The target was a PqqD family protein from Thioclava: MNAMSQYRVRSECVACPYGDGVAILDLNSNAYFSLDSIGAIVWNLLGDEKSVEEIIDTISGAYSVPRDTVAEDVSVLLTDLHENGLVEAS

The starting binder was this nanobody: EVQLVESGGGLVQAGGSLRLSCAASGFTVSDFIMDWYRQAPGKQRVVVASIMSPTILVYSNSVKGRFTISRDNAKNTVYLQMNSLKPEDTAVYYCAADNPASYGLDLKPYWGQGTQVTVSS

A model of the two together, with the target as the first chain:
Amino acid sequence: MNAMSQYRVRSECVACPYGDGVAILDLNSNAYFSLDSIGAIVWNLLGDEKSVEEIIDTISGAYSVPRDTVAEDVSVLLTDLHENGLVEAS
Amino acid sequence: EVQLVESGGGLVQAGGSLRLSCAASGFTVSDFIMDWYRQAPGKQRVVVASIMSPTILVYSNSVKGRFTISRDNAKNTVYLQMNSLKPEDTAVYYCAADNPASYGLDLKPYWGQGTQVTVSS
């Protein structure tokens, strides 16, 4: 996890519930992305302007998963979202 | 087998209107995200309009207020109503469907064959 970084959803991204996750249209790249149910939780909490620490706490508490495990998985996801231009460091 | 067949393109004068249709088979349009893209000569294919959900309709800035995406579930068909057409709207228009059961960071839609729209000045 990049504990020093915070992220926010880029304004050109439009998201909606899709399957049991979320679908995201990026109007800059003209591409769709889809996240599973856990990825959708992360995305929605970022859209509610929650910090990465708050997101980790929410998921680890809700699923009774060790915080360090959640932090690693969230960090990987946030890196992927950032590399695909869906979120920006804030 | 998933198929999307666009129709309704043609030649029209600037300021005119056209309605494009996209007849779908092999799936139900209300279960999918349905889009219109366009590709002008020498340019990349770009999204024009999308029905992402019953309440979330998306339009590119270049067509807002002029184009309307809609669907008729009984006919399994998606429409693009294009008003106040400009020469810059000249392109091949493509219907696309995004499968809700797919996940990934590079989701790929099903595509139609496209229909040509030419707007003369």
């Amino acid at each position: 996890m990049n504990a020093m970084s915070q992220y926010r959803v880029r304004s050109e991204c439009v998201a909606c519930p899709y399957g049991d996750g979320v679908a995201i249209l990026d109007l800059n790249s003209n591409a769709y992305f889809s996240l599973d149910s856990i990825g959708a939780i992360v995305w929605n909490l970022l859209g509610d302007e929650k910090s990465v620490e708050e997101i980790i706490d929410t998921i680890s508490g809700a699923y009774s998963v060790p915080r360090d495990t959640v932090a690693e998985d969230v960090s990987v996801l946030l890196t992927d979202l950032h590399e695909n231009g869906l979120v920006e460091a804030s | 087998e998933v198929q999307l067949v666009e129709s309704g393109g043609g030649l029209v004068q600037a300021g005119g209107s056209l309605r494009l249709s996209c007849a779908a088979s092999g799936f139900t349009v209300s279960d999918f995200i349905m889009d219109w893209y366009r590709q002008a000569p020498g340019k990349q294919r770009v999204v024009v309009a999308s029905i992402m959900s019953p309440t979330i309709l998306v339009y590119s800035n270049s067509v807002k207020g002029r184009f309307t995406i809609s669907r008729d579930n009984a006919k399994n068909t998606v429409y693009l109503q294009m008003n106040s057409l400009k020469p810059e709207d000249t392109a091949v228009y493509y219907c696309a469907a995004d499968n809700p059961a797919s996940y990934g960071l590079d989701l790929k839609p099903y595509w139609g064959q496209g229909t040509q729209v030419t707007v003369s000045s």

The site lay mostly on the target's β-strands, around Tyr32. The nanobody's Ile33, Asp35, Ser50, Met52, Asp98 and Leu107 surrounded that tyrosine, while CDR2 covered a neighbouring target patch including Val14, Cys16 and Leu25. CDR3 made backbone hydrogen bonds with target Tyr32 and Ser34, and framework residues met target Asn30. Numbering is sequential along each chain and follows no antibody scheme. All structures and binding changes were computed, not measured in the lab.

Each mutant was built on and compared with the reference, meaning the best design so far. The first, V58I, enlarged a CDR2 valine that rested against target Leu25 and Leu27. Predicted binding weakened relative to the reference. The mutant could not be placed reliably, so crowding by the extra carbon was only a possibility.

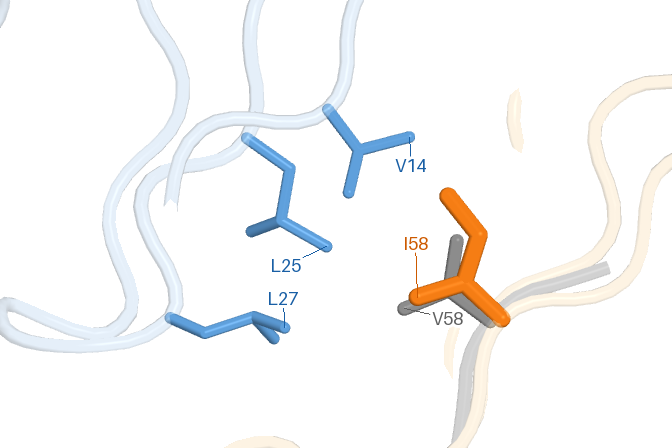
V58I laid onto the reference pose near target Val14, Leu25 and Leu27, with the old side chain gray, the new one orange and target residues blue. Throughout, dashed lines are the polar contacts of just the one model drawn; only those that persist from model to model count as bonds in the text.

G104L replaced the CDR3 glycine whose backbone paired with that of target Ser34. It was likely a setback for predicted binding. No dependable structure emerged, but glycine permits close approaches and backbone angles that leucine may have disfavored.

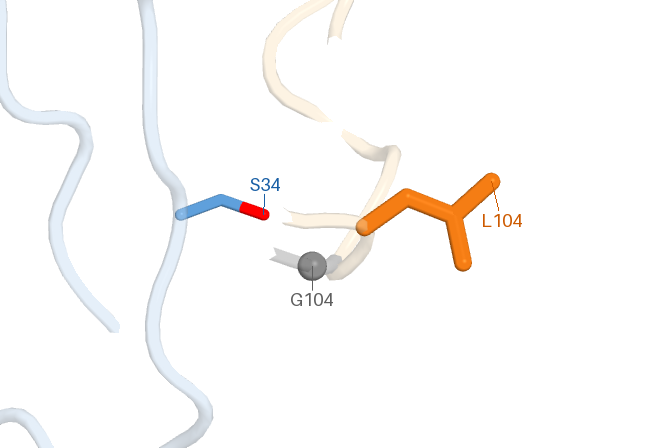
G104L beside target Ser34.

D35E lengthened the CDR1 aspartate that touched and hydrogen-bonded to target Tyr32. Per the model, it probably lowered affinity. The new contacts were uncertain, though with the charge preserved, the extra length was a reasonable suspect.

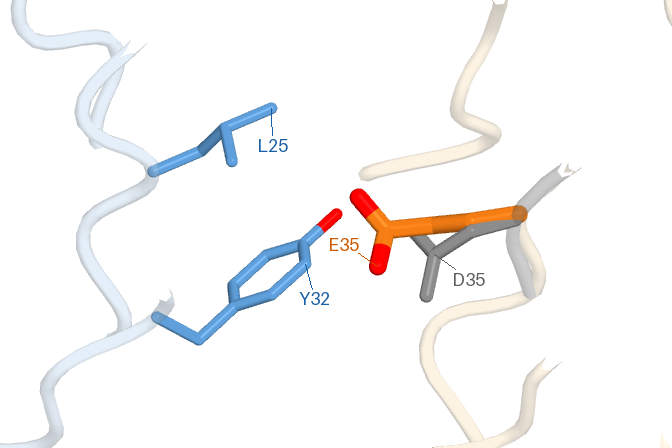
D35E overlaid on the reference pose, with target Leu25 and Tyr32.

L107F put an aromatic ring in place of a CDR3 leucine that lay against target Tyr32 and paired with its backbone. The prediction suggested a wash, and leucine stayed. The ring's position was unresolved, although a backbone bond can in principle survive such a swap.

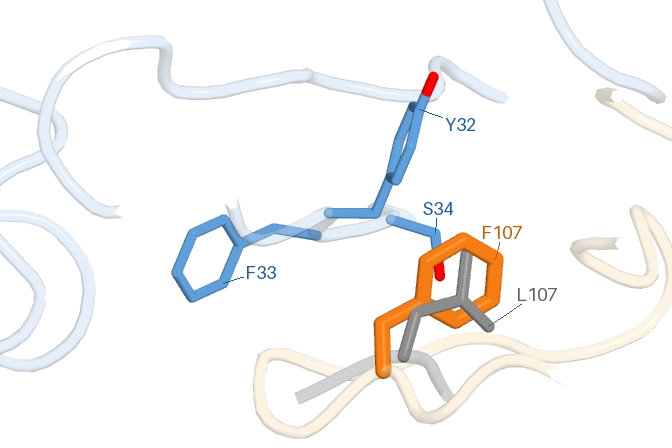
L107F with target Tyr32, Phe33 and Ser34.

V58F returned to the valine beside target Leu25 and Leu27. Modelled binding came out weaker than the reference. There was no trustworthy geometry to inspect, but two larger hydrophobic residues had now lost to valine, suggesting limited room.

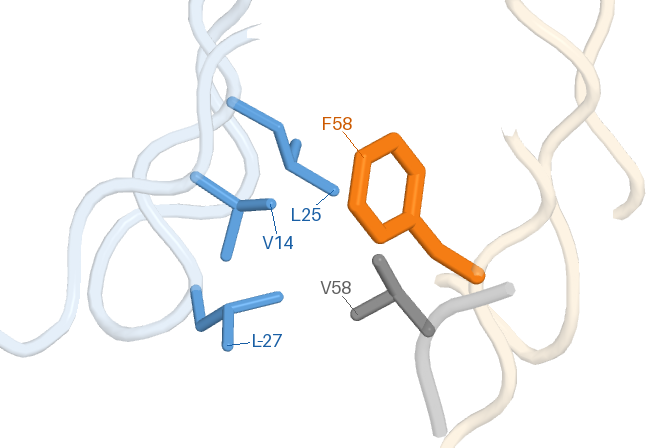
V58F superimposed on the reference pose, with target Val14, Leu25 and Leu27.

M52A trimmed the CDR2 methionine that spanned target Val14, Ala15, Cys16, Leu25 and Tyr32. This was a likely setback in the prediction. The complex was poorly defined, but a lone methyl group presumably left much of that patch uncovered.

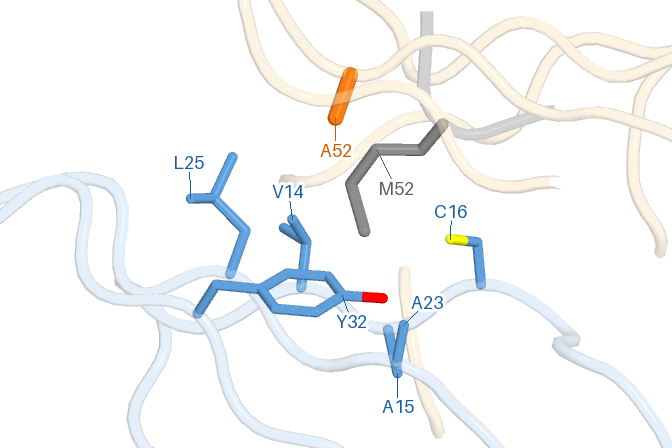
M52A among target Val14, Ala15, Cys16, Ala23, Leu25 and Tyr32.

M52Y offered the same patch a tyrosine. According to the model, affinity probably fell. Its contacts could not be read with confidence, though a rigid ring may have been unable to follow a surface that flexible methionine could.

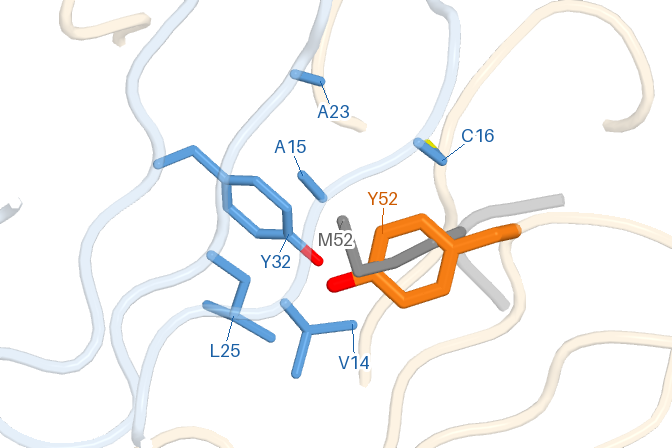
M52Y laid onto the reference pose, with target Val14, Ala15, Cys16, Ala23, Leu25 and Tyr32.

D35L exchanged the aspartate bonded to target Tyr32 for a nonpolar residue with similar branching. Binding was predicted to weaken relative to the reference. Leucine's side chain cannot hydrogen-bond, but without a reliable structure, that loss could not be separated from a poor fit.

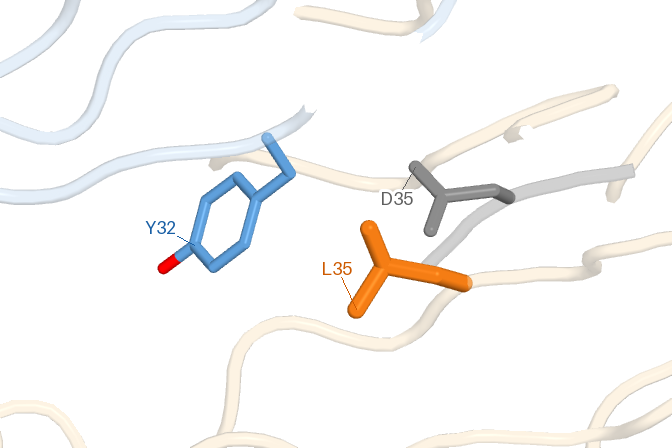
D35L next to target Tyr32.

I33K placed a charge where a CDR1 isoleucine leaned on target Tyr18 and Tyr32. It was likely a step back for computed binding. The arrangement remained uncertain, and one plausible cost was stripping water from lysine's amino group near two aromatic rings.

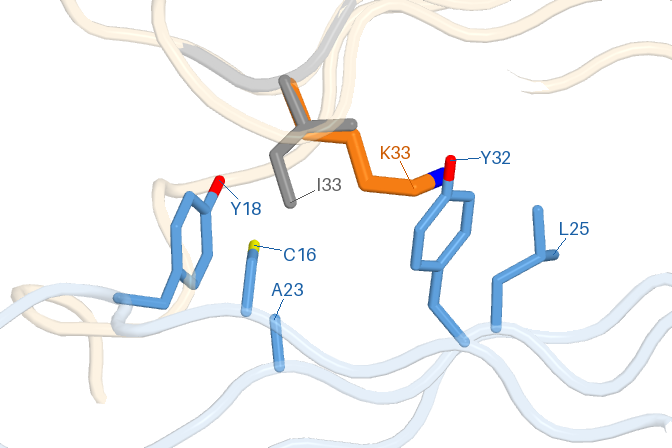
I33K overlaid on the reference pose, with target Cys16, Tyr18, Ala23, Leu25 and Tyr32.

I56K made the same substitution in CDR2, where isoleucine touched only target Cys16. Predicted binding improved, and this mutant replaced the starting design as the reference. Lysine kept the contact, perhaps using its hydrocarbon stem while its charge stayed in water. Nanobody Val47 and Met52 gained contacts with target Leu25 and Ala23, respectively. In CDR3, Pro100 took over from Ser102 in hydrogen-bonding to target Ser34, and Asp98 lost its backbone bond to target Tyr18. No single shift clearly explained the gain.

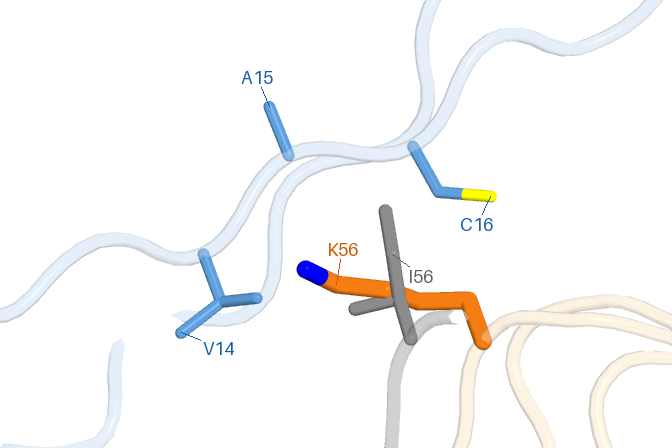
I56K with target Val14, Ala15 and Cys16.

L105V shortened a CDR3 leucine that reached target Phe33 and Asp80. For predicted binding it was likely a wash, and it was not kept. Valine held on to Phe33 but let go of Asp80, amid small rearrangements elsewhere, suggesting that the longer reach mattered little.

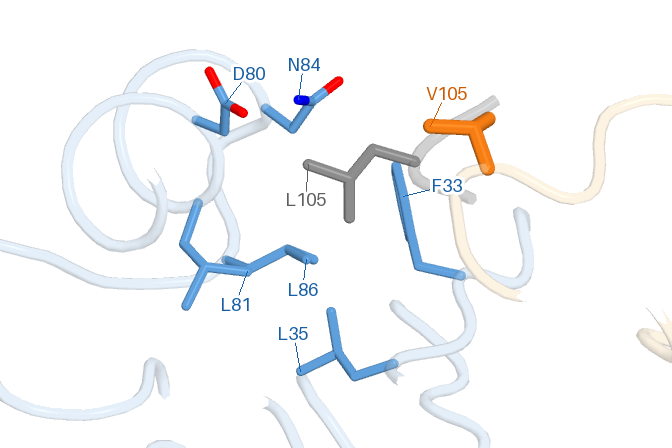
L105V near target Phe33, Leu35, Asp80, Leu81, Asn84 and Leu86.

D106P changed a CDR3 aspartate that only grazed target Phe33. Per the model, it probably boosted affinity, and the mutant became the reference. Proline settled against Phe33, and the backbone bond between nanobody Leu107 and target Tyr32, seen in the starting design, was back. Nanobody Leu105 traded target Asp80 for Leu35. Proline restricts its own backbone, so it may have steadied the loop while giving the aromatic ring a nonpolar partner.

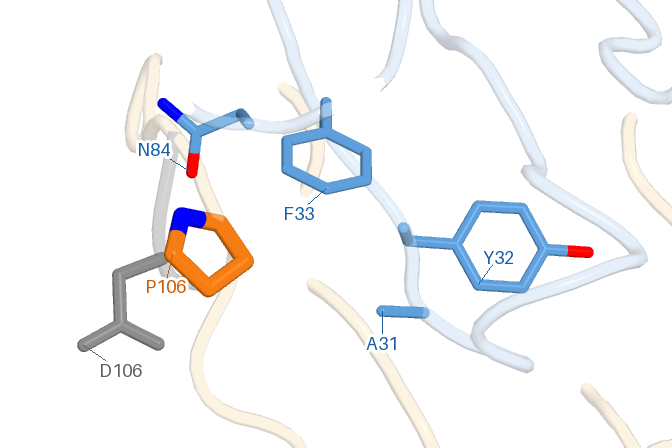
D106P with target Ala31, Tyr32, Phe33 and Asn84.

P106G then removed the proline ring that sat against target Phe33. Predicted binding weakened sharply relative to the reference, so proline stayed. Glycine merely brushed target Tyr32 and Phe33, and the flanking nanobody residues Leu105 and Leu107 lost contact with target Leu35 and Ser34, respectively. Lost packing and a looser loop probably both contributed.

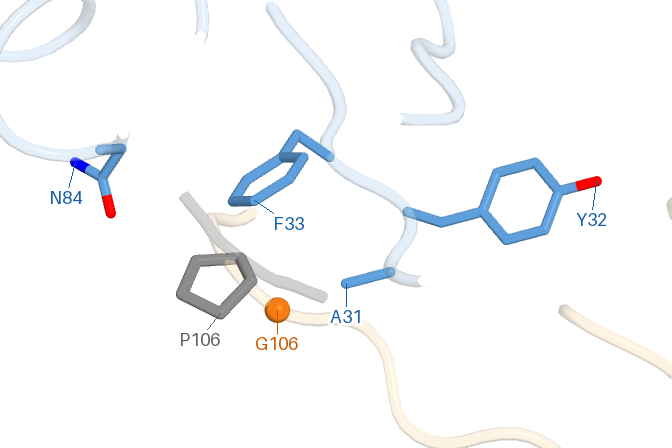
P106G with target Ala31, Tyr32, Phe33 and Asn84.

L105V came up again, now with the leucine touching target Phe33 and Leu35. The computed result was likely another wash, and leucine remained. Valine contacted target Phe33 and Asn84. In both backgrounds Phe33 was the constant partner, and the others seemed dispensable.

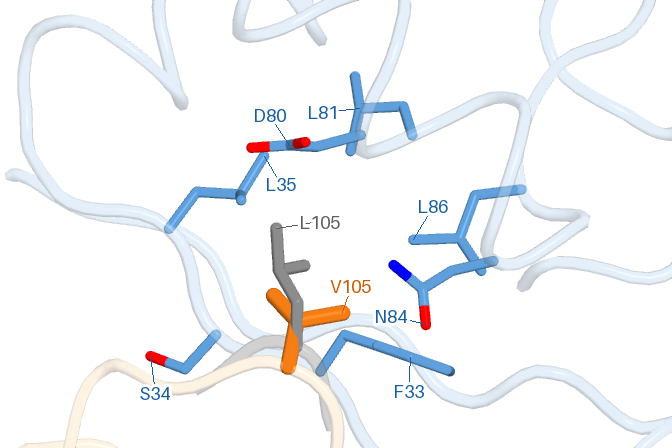
L105V beside target Phe33, Ser34, Leu35, Asp80, Leu81, Asn84 and Leu86.

D35I substituted isoleucine for the aspartate still hydrogen-bonded to target Tyr32. The model indicated that affinity probably did not change, and aspartate was retained. Isoleucine touched Tyr32 without the bond, while nanobody Val47 and Met52 picked up target Asn30 and Ala23, and nanobody Asp98 left Tyr32. The hydrogen bond therefore looked replaceable here. Isoleucine's shape may have suited the spot better than leucine's or glutamate's, but those had been tried in an earlier reference, which clouded the comparison.

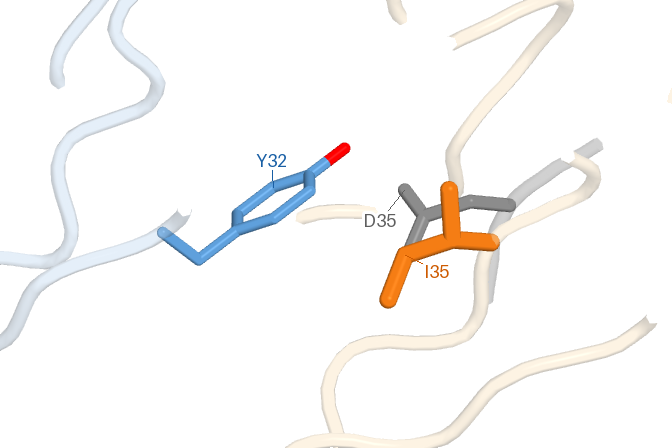
D35I next to target Tyr32.

M52N introduced a short polar side chain where methionine covered target Val14, Cys16, Leu25 and Tyr32. Predicted binding was far weaker than the reference. Asparagine kept Cys16 and hydrogen-bonded to Tyr32, but lost Val14 and Leu25, and nanobody Asp35 lost its own bond to Tyr32. Together with the alanine and tyrosine mutants, this suggested a need for a long, pliable, nonpolar side chain that a new hydrogen bond could not offset.

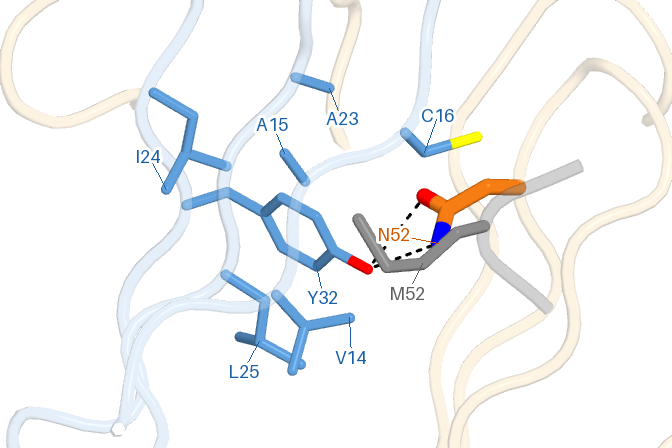
M52N among target Val14, Ala15, Cys16, Ala23, Ile24, Leu25 and Tyr32.

D98I replaced a CDR3 aspartate lying against target Tyr32. It was likely an improvement in predicted binding and was carried forward. Isoleucine touched the same tyrosine, plausibly giving it a better nonpolar surface without the cost of partly burying a charge. The backbone of nanobody Gly104 gained a further hydrogen bond to target Ser34 as Pro100 lost its own. Among other shifts, nanobody Val58 moved from target Leu25 to Leu27, so the benefit may not have been purely local.

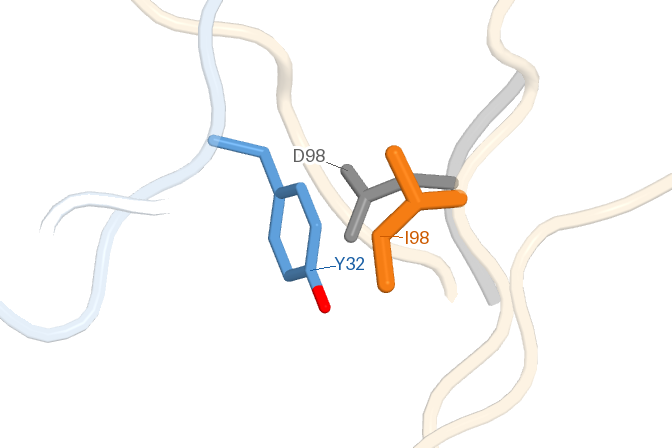
D98I beside target Tyr32.

D31V altered a CDR1 aspartate that had no consistent contact with the target. Per the model, it probably left affinity unchanged, and it was not adopted. Valine only skimmed target Tyr18, presumably too lightly for its hydrophobic surface to count.

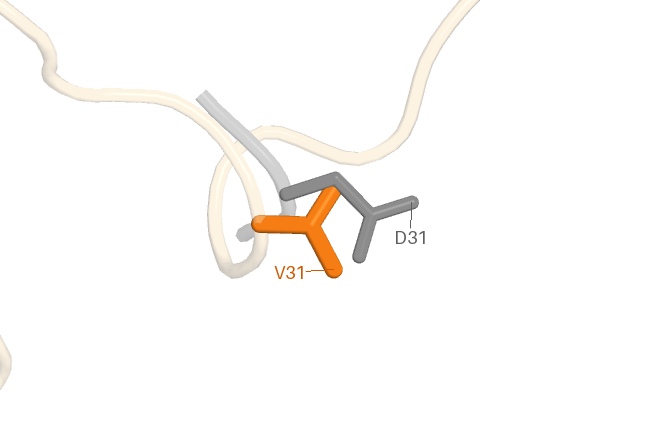
D31V, with no target residue close enough to be drawn.

The best design overall was I56K/D98I/D106P, predicted to bind far better than the start and modelled with a confident interface: EVQLVESGGGLVQAGGSLRLSCAASGFTVSDFIMDWYRQAPGKQRVVVASIMSPTKLVYSNSVKGRFTISRDNAKNTVYLQMNSLKPEDTAVYYCAAINPASYGLPLKPYWGQGTQVTVSS

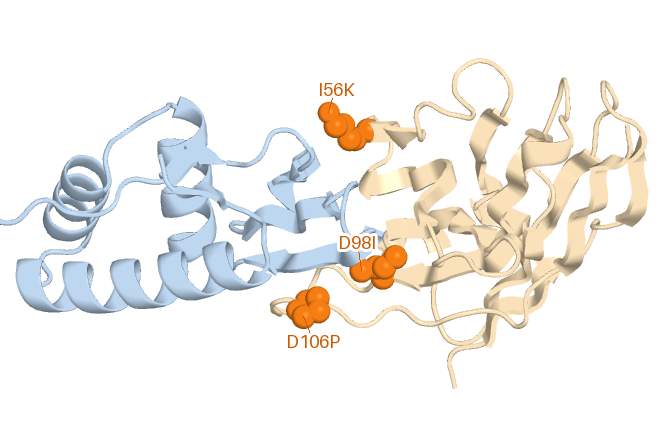
The whole final complex, with the target pale blue, the nanobody pale orange and the I56K/D98I/D106P side chains as orange spheres.

Taken together, the predictions favored a binder that enclosed target Tyr32 with nonpolar side chains at nanobody positions 33, 52, 98 and 107. Nanobody Asp35 and Ser50 added hydrogen bonds to that tyrosine, although isoleucine served about equally at 35. Over the target's adjacent hydrophobic patch, the predictions preferred flexible methionine at binder position 52, compact valine at 58 and lysine over isoleucine at 56. In CDR3 they favored Gly104 for backbone pairing with target Ser34 and Pro106 against target Phe33, with either leucine or valine at 105. The framework's Tyr37, Val46 and Val47 held target Asn30 but were never varied.

The changes the predictions most strongly disfavored were asparagine at binder position 52 and glycine at 106. They also argued against alanine or tyrosine at 52, added bulk at 58 or 104, lysine at 33, and glutamate or leucine at 35. Replacing a binder aspartate with a nonpolar residue helped predicted binding at 98 and 106, where the new side chain lay against a target aromatic residue, but brought no gain at 31 or 35.